# Swapping residues on a minibinder for a Sel1 repeat protein

The target is a Sel1 repeat-containing protein from Azospirillaceae.

Target sequence: MRSKVRHWVRMAPAVVLAMGLAACGGAPQGDPLLTMACPAAGGTVTPSKAYDGLDARALEAKADHGDLAAARVLGERYRAGIDVAVDPVKALAWTRKAAVVEHTTTQFIMAPAVGKQPGYTVPVNQTSLSAGDPLALIELGVLYAQGQGVPRSDKIAAALTLCGRRGI

Starting binder: NEDKEKKLIKAFRKILRELKEDGDVDDDGAEMLESMLDGPDSEDGIKKVFMMFQRLVVGNDDLRIELMTSFAEVMASR

Backbone model:
């Protein structure tokens, strides 16, 4: 078992440089994955083997309590058919849950007075995305590159993969 | 497309060398995989080889990251 990370670290500088091009300017507006905030420094990456011996139900319980690496491993289990039947729909769902953290805030927007109608306030939910587990980001990027359960997008695949590599 | 396929095959060969060095494949498995790497010229053939390598690197996080990153990087270069 190779536990050294030197070979993927040698690839990281090229990936980081390429991300600057994808993020910097030509990206179409609209898809929040293209504008997702990536952390400047990655955290500790929990290896998948740390979850050996846990079944799918135990992994789900950990994921529900905020363990993003457990969600990643659960997605990997459904993709490979480990201790569960292969299920590409669940694999995508758990991988996305591990890779992308949604933040919803409520903002109040003032509608101005028009003629005799007074102004009023309207609550508007705004959702933003931030990066979760770095390995899950790379795995989700692969799914977008292949169009597996999502419409294929090389731009989203590049953004996710580069974001994930930054966190490792 | 052909340039991306060649780059991906090169990445597969690198990962196969590492699998052999780690003892994760035996000589018969390595010979089979090398013959599969010589054959595919199509996107479907490349996808089949990729799926095979995904199974081989399960449980080896370093190789799995290398495989996934190489695939995504090649596909993202479109």
């Amino acid at each position: 078992m190779r536990s050294k990370v030197r070979h993927w670290v040698r690839m990281a500088p090229a990936v980081v440089l390429a991300m600057g091009l994808a993020a910097c300017g030509g990206a179409p507006q609209g898809d929040p994955l293209l504008t997702m905030a990536c952390p400047a420094a990655g955290g500790t990456v929990t290896p998948s083997k740390a979850y050996d011996g846990l079944d799918a139900r135990a992994l789900e319980a950990k994921a529900d309590h905020g363990d993003l690496a457990a969600a990643r491993v659960l997605g990997e289990r459904y993709r490979a058919g480990i201790d569960v039947a292969v299920d590409p729909v669940k694999a995508l769902a758990w991988t996305r849950k591990a890779a992308v953290v949604e933040h919803t805030t409520t903002q109040f927007i003032m509608a101005p007075a028009v003629g005799k109608q007074p102004g009023y306030t309207v609550p508007v939910n705004q959702t933003s995305l931030s990066a979760g587990d770095p390995l899950a980001l790379i795995e989700l990027g692969v799914l977008y590159a292949q169009g597996q359960g999502v419409p294929r997008s090389d731009k989203i695949a590049a953004a996710l993969t580069l974001c994930g590599r930054r966190g490792i | 497309n052909e340039d991306k396929e060649k780059k991906l095959i090169k990445a597969f060969r690198k990962i196969l060398r590492e699998l052999k060095e780690d003892g994760d494949v035996d000589d018969d498995g390595a010979e089979m995989l090398e013959s599969m790497l010589d054959g595919p010229d199509s996107e479907d053939g490349i996808k089949k080889v990729f799926m095979m390598f995904q199974r081989l690197v399960v449980g080896n996080d370093d190789l799995r990251i290398e495989l996934m990153t190489s695939f995504a990087e090649v596909m993202a270069s479109r």

Every structure and binding outcome here is a computational prediction, and none comes from an assay.

## D61P and I65M

Following D61P and I65M, the binder is predicted to bind more weakly. In the starting design, our first template, helix 4 uses D61 to hydrogen-bond with target S48 and I65 to touch target L135. The mutant has no reliable pose. Proline cannot reproduce aspartate's side-chain bonds, a plausible cost, though I65M may contribute.

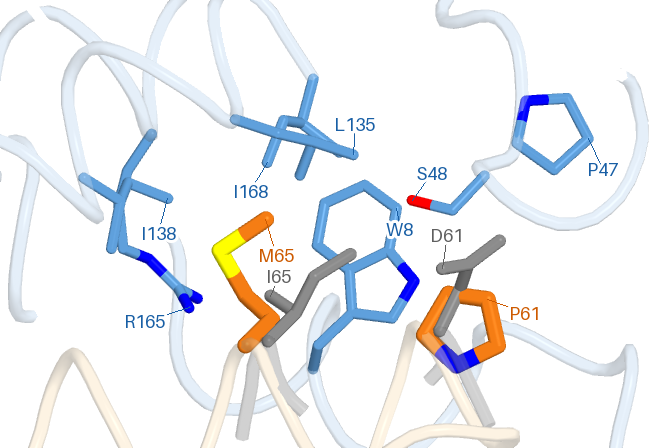
D61P and I65M overlaid on the earlier pose near target S48 and L135, with old side chains gray, new ones orange and target residues blue. Only one of the repeated predictions is pictured each time, with dashes for its possible hydrogen bonds; the text goes by what most predictions agree on, which may be fewer bonds.

## F50H and T69V

If the binder takes on F50H and T69V, engagement will likely be impaired. F50, on helix 3, rests against target V142, and T69, on helix 4, against target R165. The mutant's placement is uncertain, but polar histidine may suit the greasy valine less well than phenylalanine does.

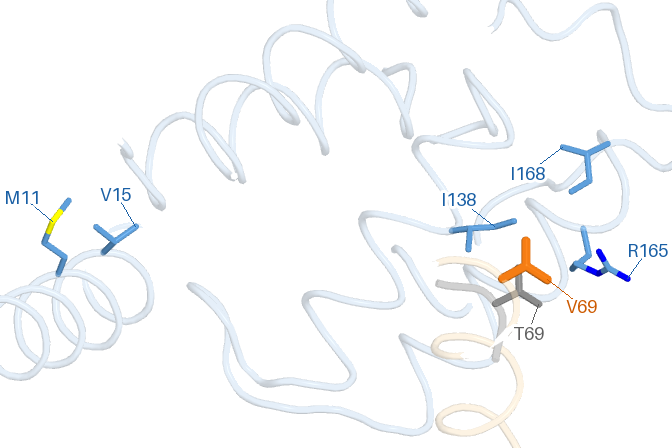
T69V near target I138 and R165.

## K7D and A76T

When K7D and A76T enter the template, predicted binding improves greatly. Binder position 7, on helix 1, makes no lasting target contact either way. On helix 4, A76 touches target A158, while the larger threonine also reaches A157. The pose shifts, bringing binder D61, I65 and T69 against target L135, I168 and I138, respectively. A snugger helix 4 may explain the gain, although neither swap is tested alone. This mutant becomes the template.

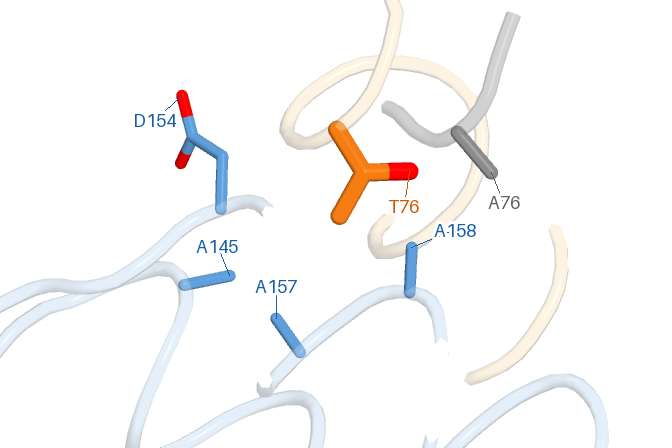
A76T near target A157 and A158, with the old binder overlaid on the new pose.

## M51W and T69Y

With M51W and T69Y, the binder is expected to bind more weakly. On helix 3, M51 only grazes the target, and tryptophan finds no stable partner. Tyrosine at binder position 69 keeps target R165 but trades I138 for T161, suggesting that the ring fits poorly where threonine sits.

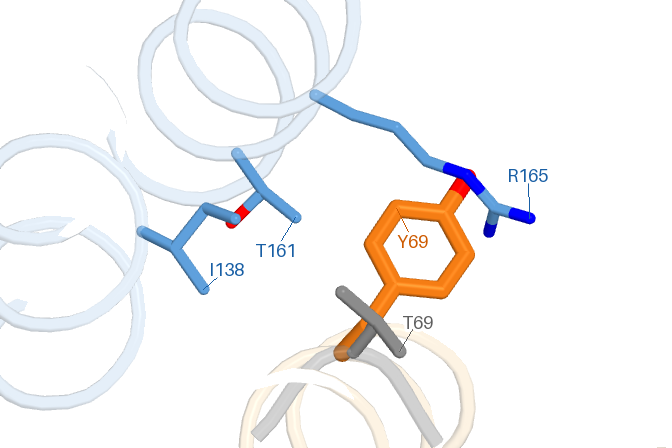
T69Y among target I138, T161 and R165.

## V58K, E73D and R78I

Taking on V58K, E73D and R78I will likely impair engagement severely. Binder loop position 58 still touches target I82, now with a charged side chain. On helix 4, D73 forms a salt bridge with target R165, which E73 only brushes. At the binder's tail, isoleucine gives up R78's salt bridge with target D154. The pose shifts, and binder R55 and D61 each lose a hydrogen bond, so the losses may outweigh the new bridge.

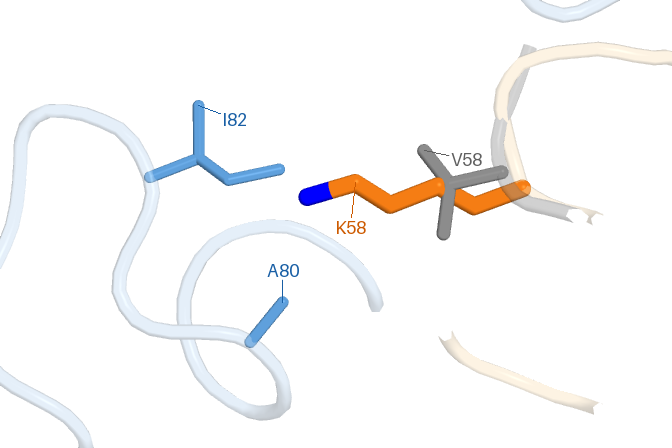
V58K near target A80 and I82, with the old binder overlaid on the new pose.

## K48R and D61G

Once K48R and D61G are introduced, computed binding declines sharply. Binder K48, on helix 3, has no persistent target contact, whereas D61 bonds to target S48 and touches L135. No dependable pose emerges. Glycine removes that side chain and tends to loosen helices, making it the likelier cause.

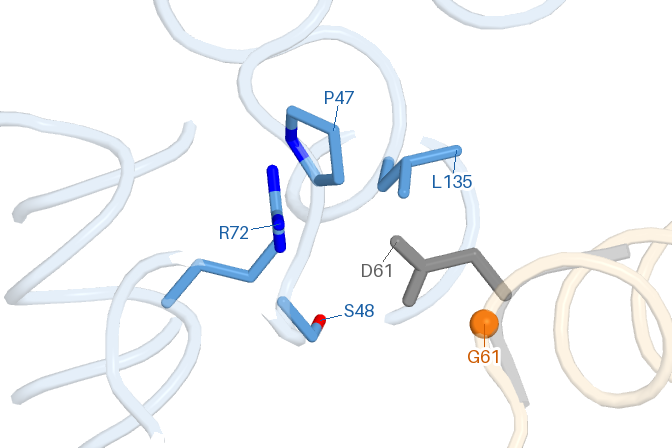
D61G overlaid on the earlier pose near target S48 and L135.

## Q54Y, R55K and R64T

Following Q54Y, R55K and R64T, the binder is predicted to bind much more strongly. On helix 3, Q54 hardly reaches target R79, but tyrosine lies against E76, R79 and A80. K55 keeps R55's contact with target A80, without the backbone hydrogen bond.

On helix 4, T64 gives up salt bridges with target E76 and E139, escapes the like charge of R72 and settles against L135. The pose shifts, and binder F50 and M51 meet target R79. Broader packing and less repulsion may together outweigh the lost bonds. All three swaps join the template.

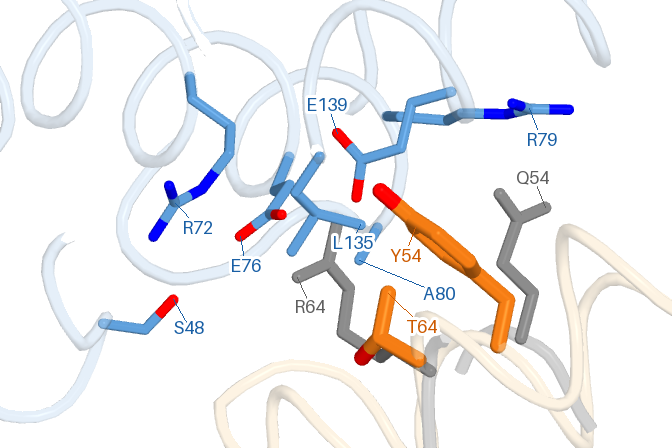
Q54Y and R64T among target R72, E76, R79, A80, L135 and E139.

## K55Q, T69A and E73L

If the binder adopts K55Q, T69A and E73L, engagement will likely suffer badly. In the template, K55 touches target A80, T69 meets I138 and R165, and E73 now forms a salt bridge with R165. The mutant cannot be placed with confidence. Alanine offers less surface and leucine has no charge, so both may weaken the hold around that arginine.

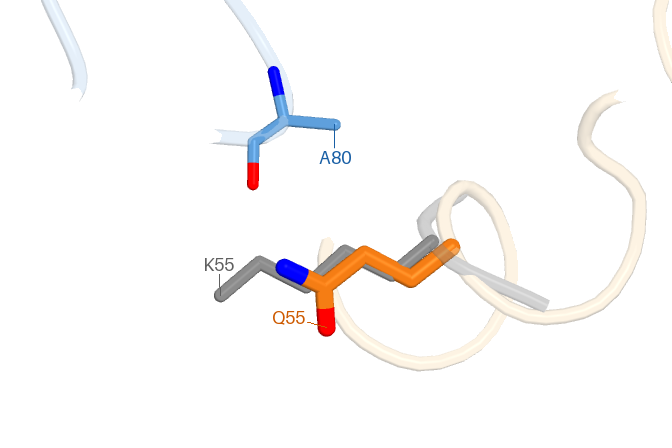
K55Q overlaid on the earlier pose beside target A80.

## E18Q, M52A and M68N

When E18Q, M52A and M68N are introduced, predicted binding holds about steady. Binder positions 18 and 52, on helices 1 and 3, have no regular target partners. On helix 4, M68 spans target I138, E139 and V142, while asparagine keeps only V142. Binder Y54 gains a hydrogen bond to target E139, perhaps compensating. The template stays as it is.

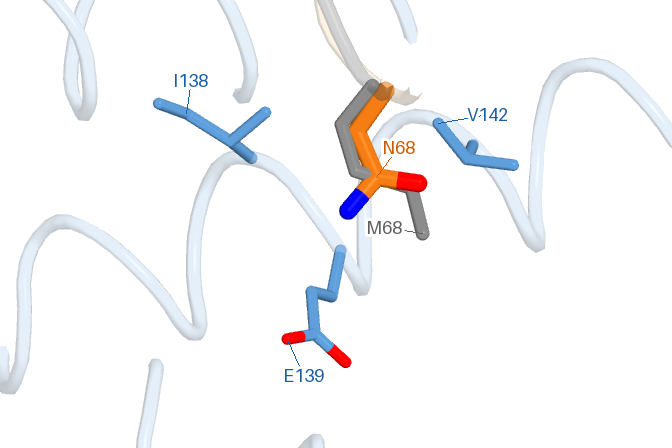
M68N beside target I138, E139 and V142.

## E73D and T76Y

After E73D and T76Y, the binder is expected to bind far more weakly. D73 keeps the salt bridge with target R165. Y76 retains threonine's contacts with target D154, A157 and A158, adds A145 and hydrogen-bonds to T161. Elsewhere, binder F50 leaves target R79, and D61 loses a salt bridge with target R72. The ring may crowd the interface, or the shorter acid may strain it, but the contacts do not settle this.

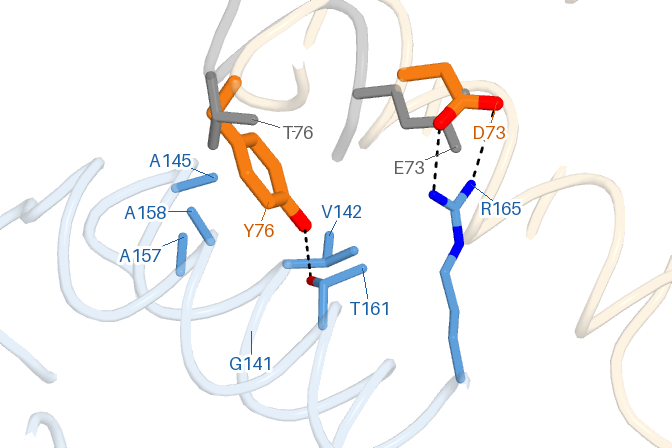
T76Y and E73D near target A145, A157, A158, T161 and R165.

## V58L, M68N and F71Y

If the binder takes on V58L, M68N and F71Y, engagement will likely be enhanced. In the loop, V58 only skims target I82, while the longer leucine rests against E76. N68 again keeps just target V142. On helix 4, Y71 preserves phenylalanine's contacts with target V142 and Q146, and binder K47 gains a hydrogen bond to Q146's backbone.

Since M68N also appears in a neutral mutant, the other swaps seem likelier sources of the gain. All three are carried forward.

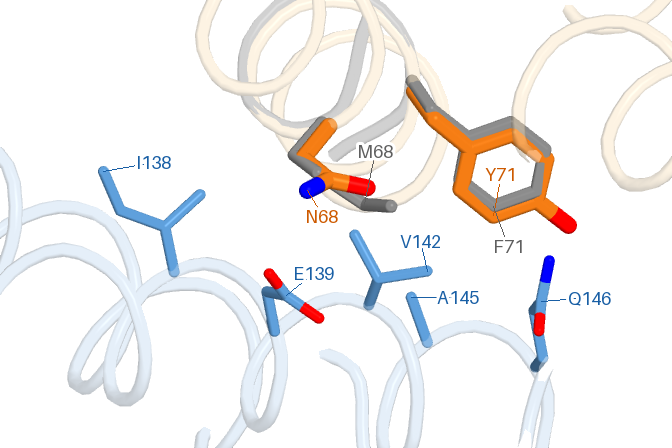
M68N and F71Y near target E139, V142 and Q146.

## L19V, M51N and A72V

When L19V, M51N and A72V enter the template, predicted binding falls steeply. L19, on helix 1, has no steady contact with the target. M51 lies against target R79, and A72, on helix 4, against T161. Without a trustworthy pose, the cause is unclear, though shortening L19 could disturb the binder's own fold.

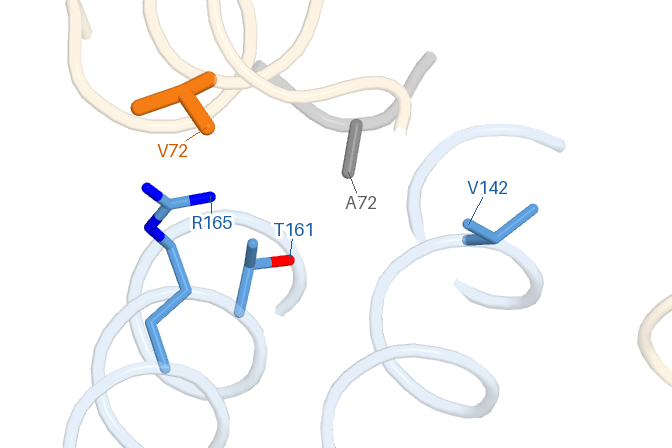
A72V overlaid on the earlier pose near target V142 and T161.

## M51N, D61P and A72V

Following M51N, D61P and A72V, the binder is predicted to bind more weakly. N51 scarcely reaches target R79. P61 touches target P47 but loses the S48 hydrogen bonds and the L135 contact. V72 adds target V142 and A157 to T161, apparently too little to compensate, if it helps at all.

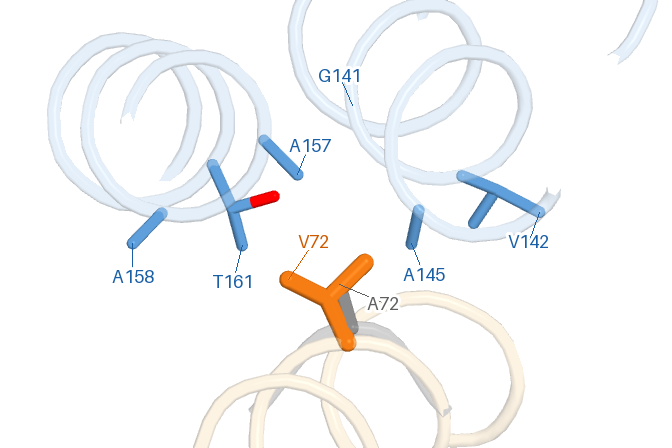
A72V among target V142, A157 and T161.

## L58R, D61N and Y71M

With L58R, D61N and Y71M, engagement will likely be greatly impaired. R58 leaves target E76 for I82 and a salt bridge with target D52. N61 touches target P47 without bonding to S48, hinting that aspartate's charge matters as well as its shape. M71 keeps target V142 but loses Q146, as does binder K47.

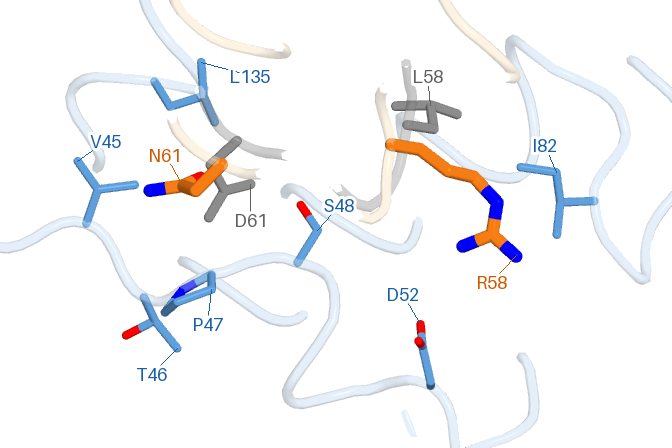
L58R and D61N near target P47, S48, D52 and I82.

## D61L, N68S and E73D

When D61L, N68S and E73D are introduced, computed binding drops markedly. L61 exchanges the bonds to target S48 for nonpolar contact with V45 and P47, and S68 only grazes target V142 and its neighbors. D73 still pairs with target R165. Binder I65 and T69 lose target L135 and I138, suggesting that helix 4 sits less snugly.

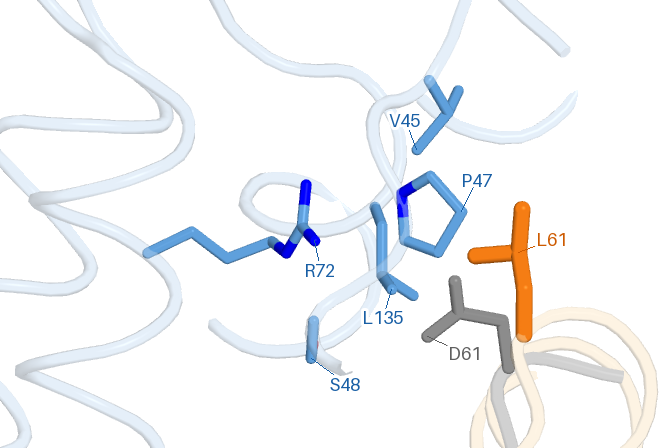
D61L near target V45, P47 and S48.

## L19V and E73V

Following L19V and E73V, the binder is expected to bind much more weakly. Valine cannot replace E73's salt bridge with target R165, and no convincing pose is found. Both mutants carrying L19V lack a reliable pose, however, so that swap, away from the interface, could also be responsible.

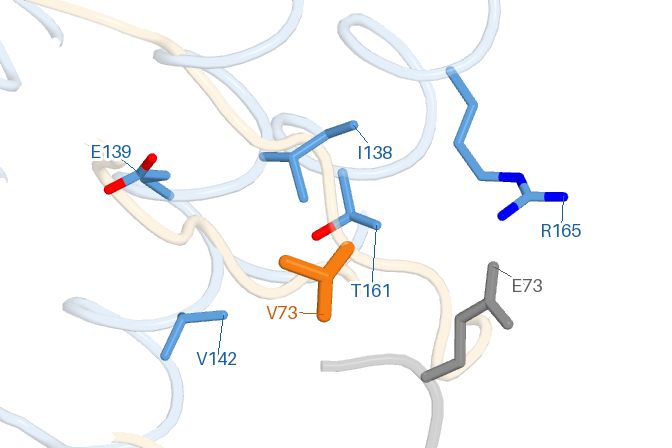
E73V overlaid on the earlier pose near target T161 and R165.

## What this target wants

The best design carries K7D, Q54Y, R55K, V58L, R64T, M68N, F71Y and A76T. It is predicted to bind far better than the starting binder, with a confidently modelled interface.

Final binder: NEDKEKDLIKAFRKILRELKEDGDVDDDGAEMLESMLDGPDSEDGIKKVFMMFYKLVLGNDDLTIELNTSYAEVMTSR

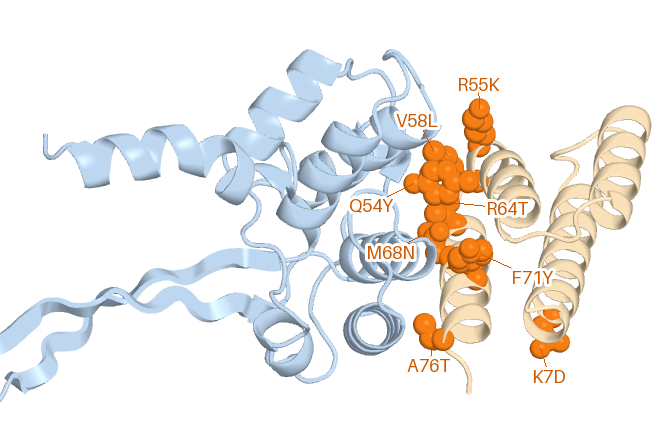
The final complex, with the target pale blue, the binder pale orange and side chains that differ from the start as orange spheres.

The predictions favor a binder whose helix 4 is held by two acids: D61 hydrogen-bonding to target S48, and E73 pairing with target R165. Every mutant replacing either fares worse, even with aspartate at 73, although all carry other swaps too.

Along that helix, they favor nonpolar I65 against target L135 and I168, with compact side chains nearby: threonine at 64, T69 against target I138, A72 against T161, and T76 against A157 and A158. Asparagine is tolerated at 68. Aromatic rings suit binder positions 50 and 71, at target V142, and position 54, across target R79 and A80. M51 and L58 extend the packing to target R79 and E76.

The modelled results argue against tyrosine at binder positions 69 or 76, a positive charge at 58, and shortening L19 or M51. These warnings come from combined swaps and remain tentative. An added salt bridge or hydrogen bond often accompanies weaker predicted binding here, so each swap is best judged by what happens across the whole interface.